# Antibody Fv designs against a Burkholderia GntR family protein

Target, a bacterial regulatory protein of the GntR family from Burkholderia: MQGFIETAVGRASESRATRLAQDWRPDFSRIRGHVAFAIADQIEEAIRAGLFRPGDRLPSQQAIADSLGFHPNTVYAAFREVARRGLIKGFAGRGTLVLDYALS

Starting design, with VH and VL each numbered sequentially: VH: EVQLVESGAEVKKPGSSVKVSCKASGYTSRNSETHWVRQAPGQGLEWMGGIAHFLGTAYYAQKFQGRVTITADESTSTAYMELSSLRSEDTAVYYCARVAYLYGPVEAVWGQGTTVTVSS VL: QSALTQPASVSGSLGQSVTISCTGTSSDVGGLDYVSWYQQHPGKAPNLMIYETNRASGVSNRFSGSKSGNTASLTISGLQAEDEADYYCSSEGDSGIYVFGGGTKLTVL

Predicted complex (target, then binder):
Amino acid sequence: MQGFIETAVGRASESRATRLAQDWRPDFSRIRGHVAFAIADQIEEAIRAGLFRPGDRLPSQQAIADSLGFHPNTVYAAFREVARRGLIKGFAGRGTLVLDYALS
Amino acid sequence: EVQLVESGAEVKKPGSSVKVSCKASGYTSRNSETHWVRQAPGQGLEWMGGIAHFLGTAYYAQKFQGRVTITADESTSTAYMELSSLRSEDTAVYYCARVAYLYGPVEAVWGQGTTVTVSS
Amino acid sequence: QSALTQPASVSGSLGQSVTISCTGTSSDVGGLDYVSWYQQHPGKAPNLMIYETNRASGVSNRFSGSKSGNTASLTISGLQAEDEADYYCSSEGDSGIYVFGGGTKLTVL
Repeated sequence: MQGFIETAVGRASESRATRLAQDWRPDFSRIRGHVAFAIADQIEEAIRAGLFRPGDRLPSQQAIADSLGFHPNTVYAAFREVARRGLIKGFAGRGTLVLDYALS
Repeated sequence: EVQLVESGAEVKKPGSSVKVSCKASGYTSRNSETHWVRQAPGQGLEWMGGIAHFLGTAYYAQKFQGRVTITADESTSTAYMELSSLRSEDTAVYYCARVAYLYGPVEAVWGQGTTVTVSS
Repeated sequence: QSALTQPASVSGSLGQSVTISCTGTSSDVGGLDYVSWYQQHPGKAPNLMIYETNRASGVSNRFSGSKSGNTASLTISGLQAEDEADYYCSSEGDSGIYVFGGGTKLTVL
């Protein structure tokens, strides 16, 4: 009997999933044409794929800029575009969060 | 389609508090904010603070920090602004405005304004 | 005191164009973010006209907004009598803090 363990699997899984989402970065090799729009498209793709759920925090603009080697203003423009799409919003003291958008 | 209706005019004594309500009717989204803006007689618009409905988090202009409290009751679609330690300089029309985090054209809706008069 | 500077008044003749400026007063932080323009007729609540460069629903294409550096501009072409009103700019910072300009009274001659 004792064949299953009521472990902290839920807590551990959420911790790991949160850490993996925070480690996500745009793929530099897929950036073509208008750079800010390309970054924005990848952020939207990640949100729609469920990597970032409503209330989840995106990686910081600085972290993304550092990862890609782009000027911070380029990543800022990308974040503004994702926000214009209604998917994210910046909140003081909490970073940039994914909104509860309607998916069709 | 959203309409905002504010509570009625108030006359208050210095040192007291006032609480103005702002009820939204029609469809509302939690991807939105309600802001409080006042206008003293003959003066411009002054932002006091707002509440982000998505988080339930309130933000305040530094000038009003400690004197203003902004809350929302999502079950009644009503936002509130309470201003304490009233002074004659607080005599103004108090507006609420609701701004959505929109894709495309932005919609912003304003209440009709609440006149608060502070006199001894 | 406002962190956004607007001229106190501007005027223009019927059918002409006017531009109302809105300049940020803090140079340490850079330019304006999420600039909006509001129209207010006497005794009425303000109405949103422009958010960034997008017109609000129902706003005539005679109204347009632009931004360059630390200055945003509202341009009204083909001036009509009903354009006579007070106009306010506002800006939103990253932390959800808003500020209004001091307002500009537009007189249509």

All structures and outcomes here are computed predictions, not laboratory measurements.

## The CDR-L3 loop and the VH aromatics

Q: VL S95 only grazes target A92. What does the swap S95N do?

A: The design is about as good a predicted binder as the start, which remains the running best. Asparagine also just brushes target A92, so this side chain probably contributes little.

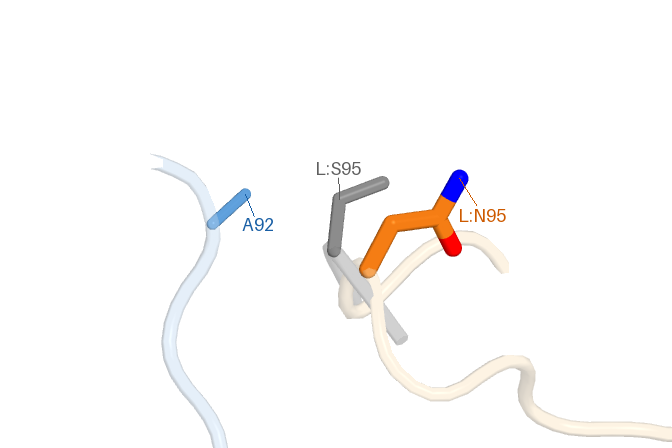
VL S95N beside target A92, with the old side chain gray, the new one orange and the target blue. Only one of the repeated predictions is pictured each time, with dashes for its possible hydrogen bonds; only those that persist from model to model count as bonds in the text.

Q: VH F54 rests on target G55, F91, L99 and D100, VH Y101 on target K89 and L99, and VH Y103 on target R84 and R85. How do VH F54V, Y101T and Y103G fare together?

A: They give a far poorer predicted binder, with no reliable pose. Losing three rings probably strips away too much packing, though no single swap can be blamed.

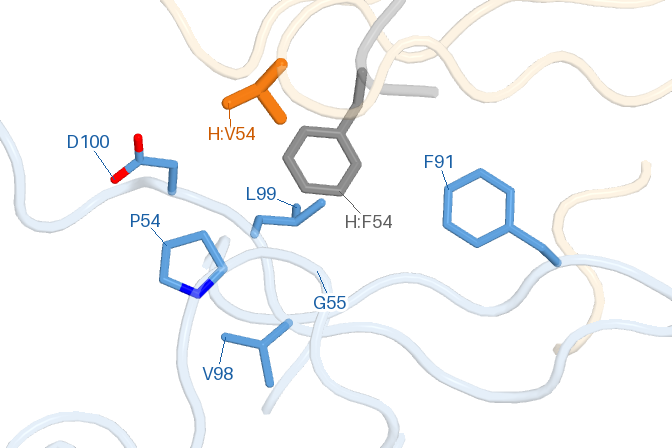
VH F54V with target P54, G55, F91, V98, L99 and D100.

Q: VH A52 lies against target F91, VL Y34 skims target R80 and A83, and VL D94 skims target Y76. What follows from VH A52Y with VL Y34Q and D94L?

A: This is a better predicted binder, and it becomes the running best. VH Y52 covers target F91 and L99 and hydrogen-bonds to the target D100 backbone. VL L94 settles against target Y76, F79 and R80, its backbone bonding to that of target G90, while VL Q34 stays peripheral. The pose shifts: VH E33 now packs against target K89, and VH F54 leaves target G55 and L99. Added hydrophobic contact plausibly helps, but the credit cannot be divided.

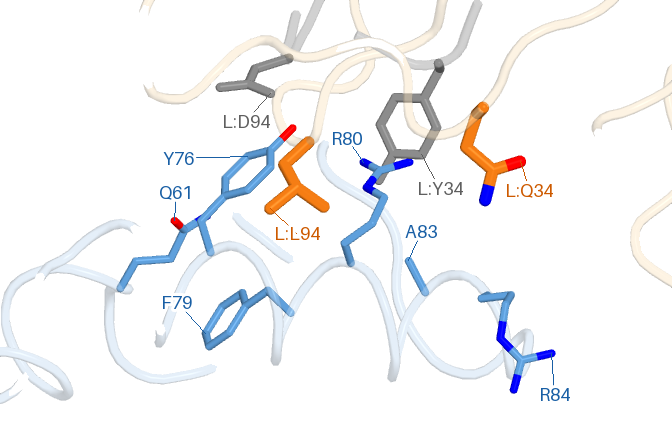
VL D94L and Y34Q with target Q61, Y76, F79, R80, A83 and R84.

Q: VL E92 has a salt bridge with target K89 and a backbone hydrogen bond to target R80. How does E92Y compare?

A: It is a comparable predicted binder and is not kept. Tyrosine lies along target K89 and hydrogen-bonds to the target G90 backbone. This may offset losing the salt bridge and the bond between VL L94 and target G90.

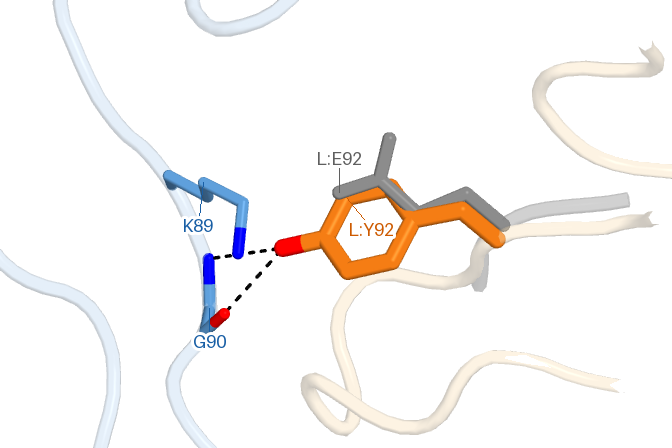
VL E92Y with target K89 and G90.

Q: VH F54 now sits against target P54 and D100. What happens with F54Y?

A: The result is a poorer predicted binder. Tyrosine keeps both contacts and also reaches target L103, so the contacts do not explain the decline.

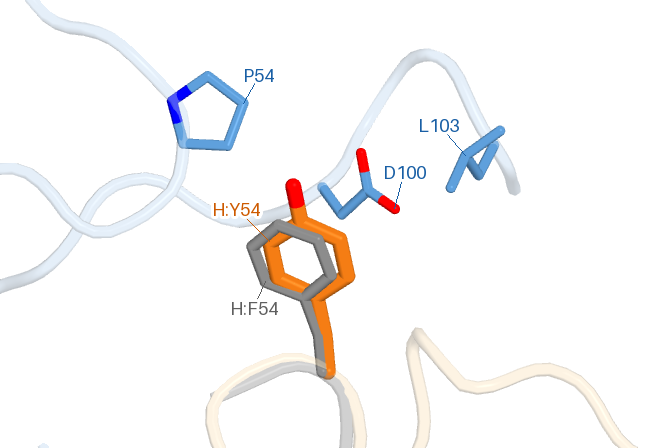
VH F54Y with target P54, D100 and L103.

Q: VL E92 pairs with target K89, VL G93 brushes target Y76 and R80, and VL L94 covers target Y76, F79 and R80. What comes of VL E92D, G93P and L94I?

A: The design is neither a better nor a poorer predicted binder, so the running best stands. VL D92 keeps the salt bridge, and VL P93 grazes target Y76. VL I94 meets target Y76, F79 and K89 and retains the backbone bond to target G90. Preserving the acid and the hydrophobic side chain seems sufficient.

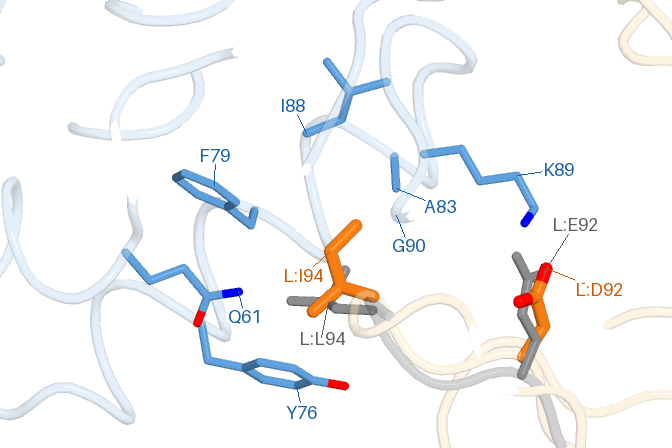
VL L94I and E92D with target Q61, Y76, F79, A83, I88, K89 and G90.

## CDR-H1 and CDR-H2 at the target's strands

Q: VH Y52 covers target F91 and L99 and bonds to the target D100 backbone. What is the effect of Y52S?

A: It makes a far poorer predicted binder that cannot be placed with confidence. Serine presumably cannot supply the ring's packing or reach. The start did dock with alanine here, so size alone is not the explanation, and the shifted pose may depend more on tyrosine.

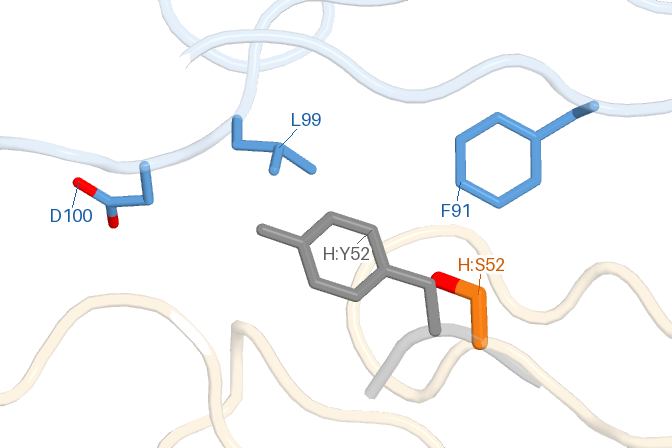
VH Y52S with target F91, L99 and D100.

Q: VH E33 lies against target K89 and forms a salt bridge with it. How does E33Y fare?

A: A far poorer predicted binder results, and its pose is uncertain. Lost charge pairing, added bulk or both may be responsible. The same swap is tolerated at VL 92, so the two acids facing target K89 appear to have different roles.

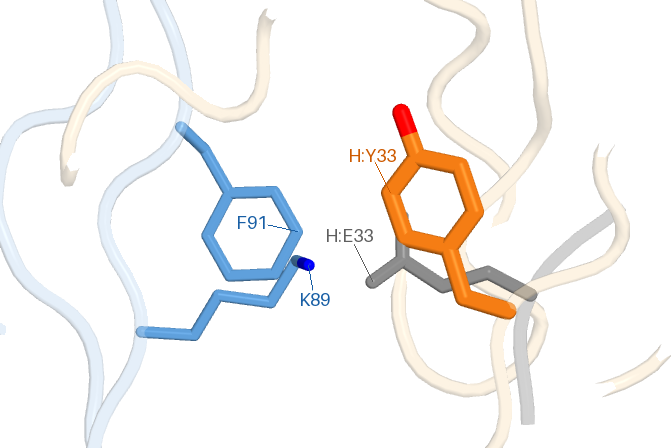
VH E33Y with target K89 and F91.

Q: VH T57 contacts target F91 and R94. What does T57I bring?

A: This design is a better predicted binder and takes over as the running best. Isoleucine has the same two partners, and its nonpolar surface probably better suits the phenyl ring and the arginine's hydrocarbon stem.

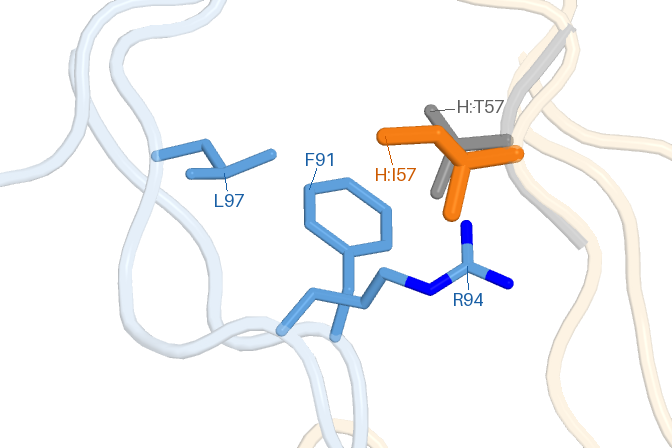
VH T57I with target F91, R94 and L97.

## The CDR1 and CDR3 loops of both chains

Q: VL G30 has no lasting contact with the target. What does G30R change?

A: It yields a similar predicted binder and is not adopted. Arginine hydrogen-bonds to target N73 and leans on target Y76, but the cost of ordering a flexible side chain may cancel the gain.

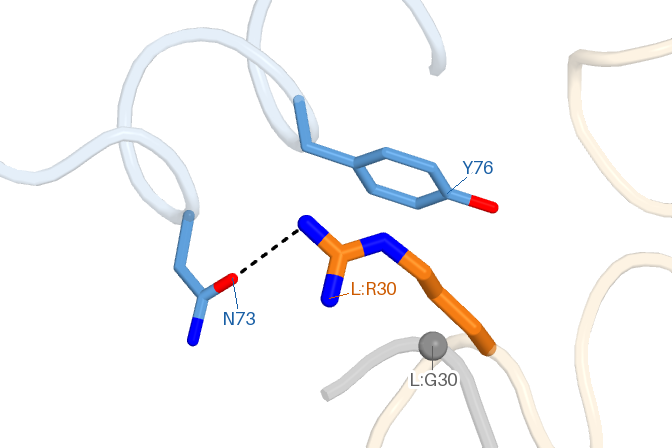
VL G30R with target N73 and Y76.

Q: VH N31 touches target D100 and bonds to its backbone, VL S95 now shares a backbone hydrogen bond with target A92, and VL G96 skims target K89 and G90. What happens with VH N31H plus VL S95M and G96N?

A: The combination is a far poorer predicted binder, lacking a dependable pose. Histidine might disrupt the bond to target D100, or replacing glycine might distort CDR-L3, but these effects cannot be separated.

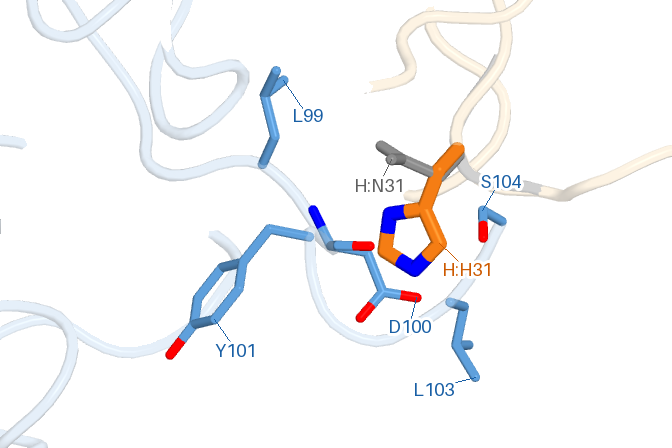
VH N31H laid onto the earlier design's pose, with target L99, D100, Y101, L103 and S104.

Q: VH Y101 rests on target K89 and L99. How does Y101R compare?

A: It is a poorer predicted binder. Arginine gives up that packing and puts a positive charge near target K89, which probably repels it.

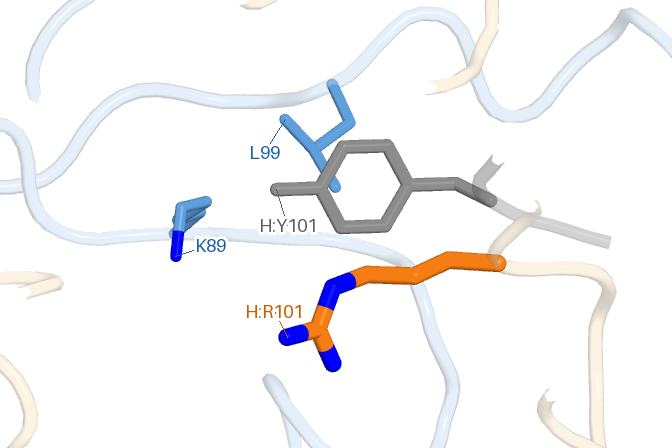
VH Y101R with target K89 and L99.

Q: VH E33 pairs with target K89, while VH P105 and VL G30 make no stable target contact. What follows from VH E33D and P105Y with VL G30R?

A: Together they make a far better predicted binder, the new running best. VH D33 keeps the salt bridge, and VH Y105 grazes target R84. VL R30 lies against target N73 and Y76, with a backbone hydrogen bond to target R80. Elsewhere, VH Y101 trades packing on target K89 for a hydrogen bond, and VH Y103 gains one to target E44. Since VL G30R alone changes little, the gain likely involves one or both VH swaps, perhaps in concert with it.

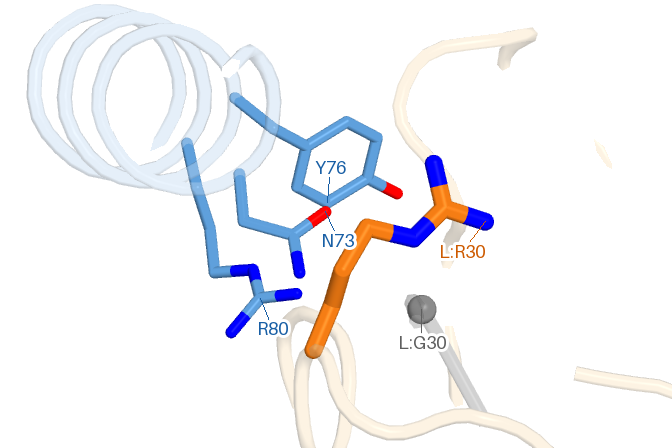
VL G30R with target N73, Y76 and R80.

## The target's helix and neighbouring strands

Q: VH G104 shares a backbone hydrogen bond with target R85. What does G104A do?

A: The design is much the same as a predicted binder, and glycine stays. Alanine preserves the bond, which needs no particular side chain.

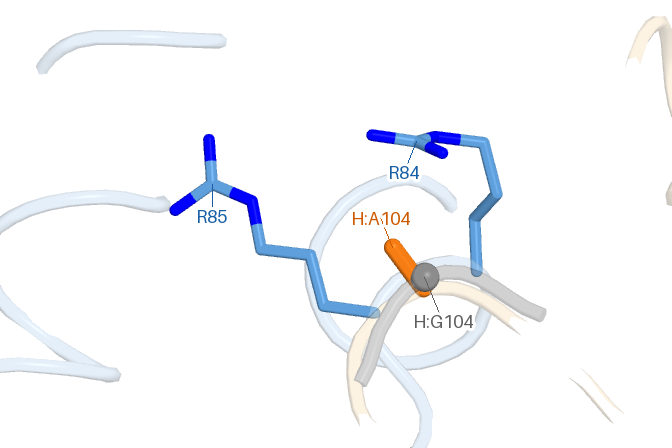
VH G104A with target R84 and R85.

Q: What about G104Y, at the same VH glycine bonded to target R85?

A: This too is a comparable predicted binder and is not carried forward. Tyrosine keeps the backbone bond, lies against target R84 and R85, and adds a hydrogen bond to the latter. The backbone contact common to all three residues may be what counts.

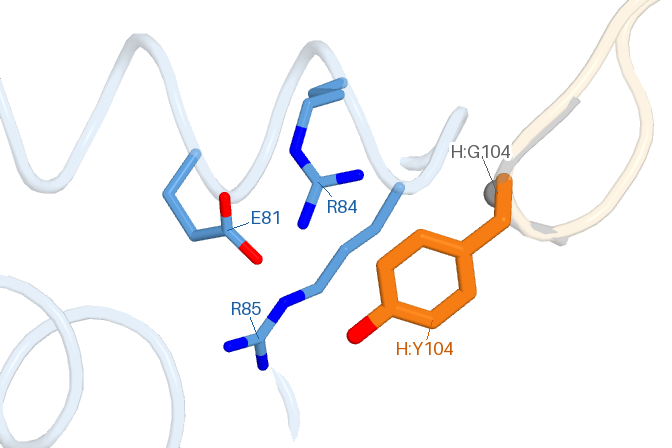
VH G104Y with target E81, R84 and R85.

Q: VH I57 contacts target F91 and R94, VL L94 covers target Y76 and F79, and VL G96 brushes target K89 and G90. How does VH I57D fare with VL L94N and G96L?

A: It is a far poorer predicted binder, with no trustworthy pose. Two hydrophobic contacts turn polar and a loop glycine gains bulk, any of which could be the cause.

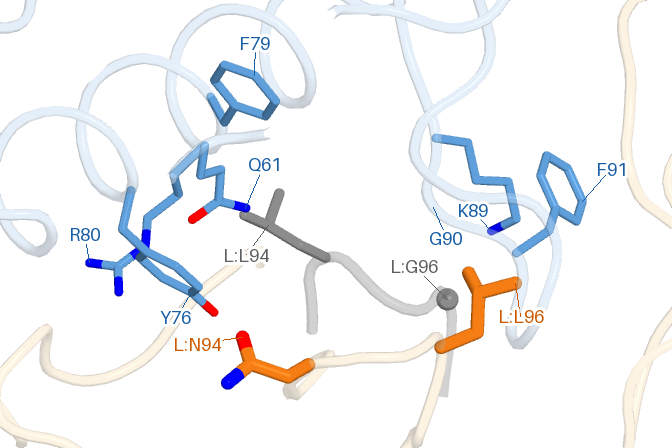
VL L94N and G96L laid onto the earlier design's pose, with target Q61, Y76, F79, R80, K89, G90 and F91.

## The whole interface

The overall best design carries VH E33D, A52Y, T57I and P105Y with VL G30R, Y34Q and D94L. It is a far better predicted binder than the start, and its interface is modelled with confidence.

Final sequence: VH: EVQLVESGAEVKKPGSSVKVSCKASGYTSRNSDTHWVRQAPGQGLEWMGGIYHFLGIAYYAQKFQGRVTITADESTSTAYMELSSLRSEDTAVYYCARVAYLYGYVEAVWGQGTTVTVSS VL: QSALTQPASVSGSLGQSVTISCTGTSSDVRGLDQVSWYQQHPGKAPNLMIYETNRASGVSNRFSGSKSGNTASLTISGLQAEDEADYYCSSEGLSGIYVFGGGTKLTVL

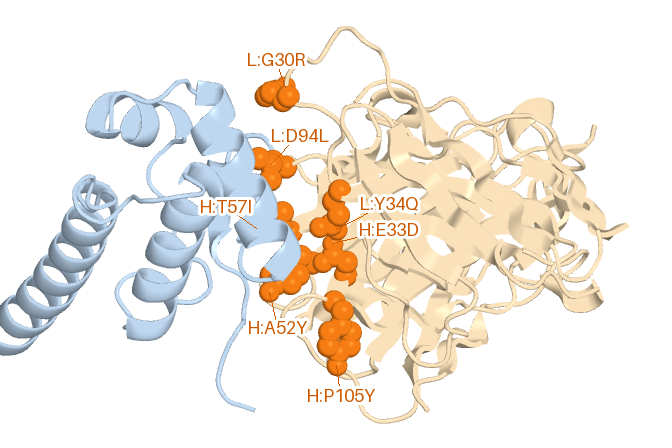
The final complex, with the target pale blue, the binder pale orange and side chains that differ from the start as orange spheres.

The predictions favor hydrophobic cover on two target patches. Tyrosine at VH 52 and isoleucine at VH 57 meet the area around target F91, while leucine or isoleucine at VL 94 meets target Y76 and F79. Target K89 is best served by an acid at VH 33, aspartate in the best design, and by tyrosine at VH 101. The best design also keeps VH N31 and F54 against target D100, and VH Y103 against target E44, R85 and L87. VL 92 and VH 104 accept varied side chains.

The predictions disfavor serine at VH 52, tyrosine at VH 33 or 54, and arginine at VH 101 beside target K89. On the weaker evidence of combined swaps, they also argue against trimming the VH aromatics, putting aspartate at VH 57 or asparagine at VL 94, and replacing VL G96.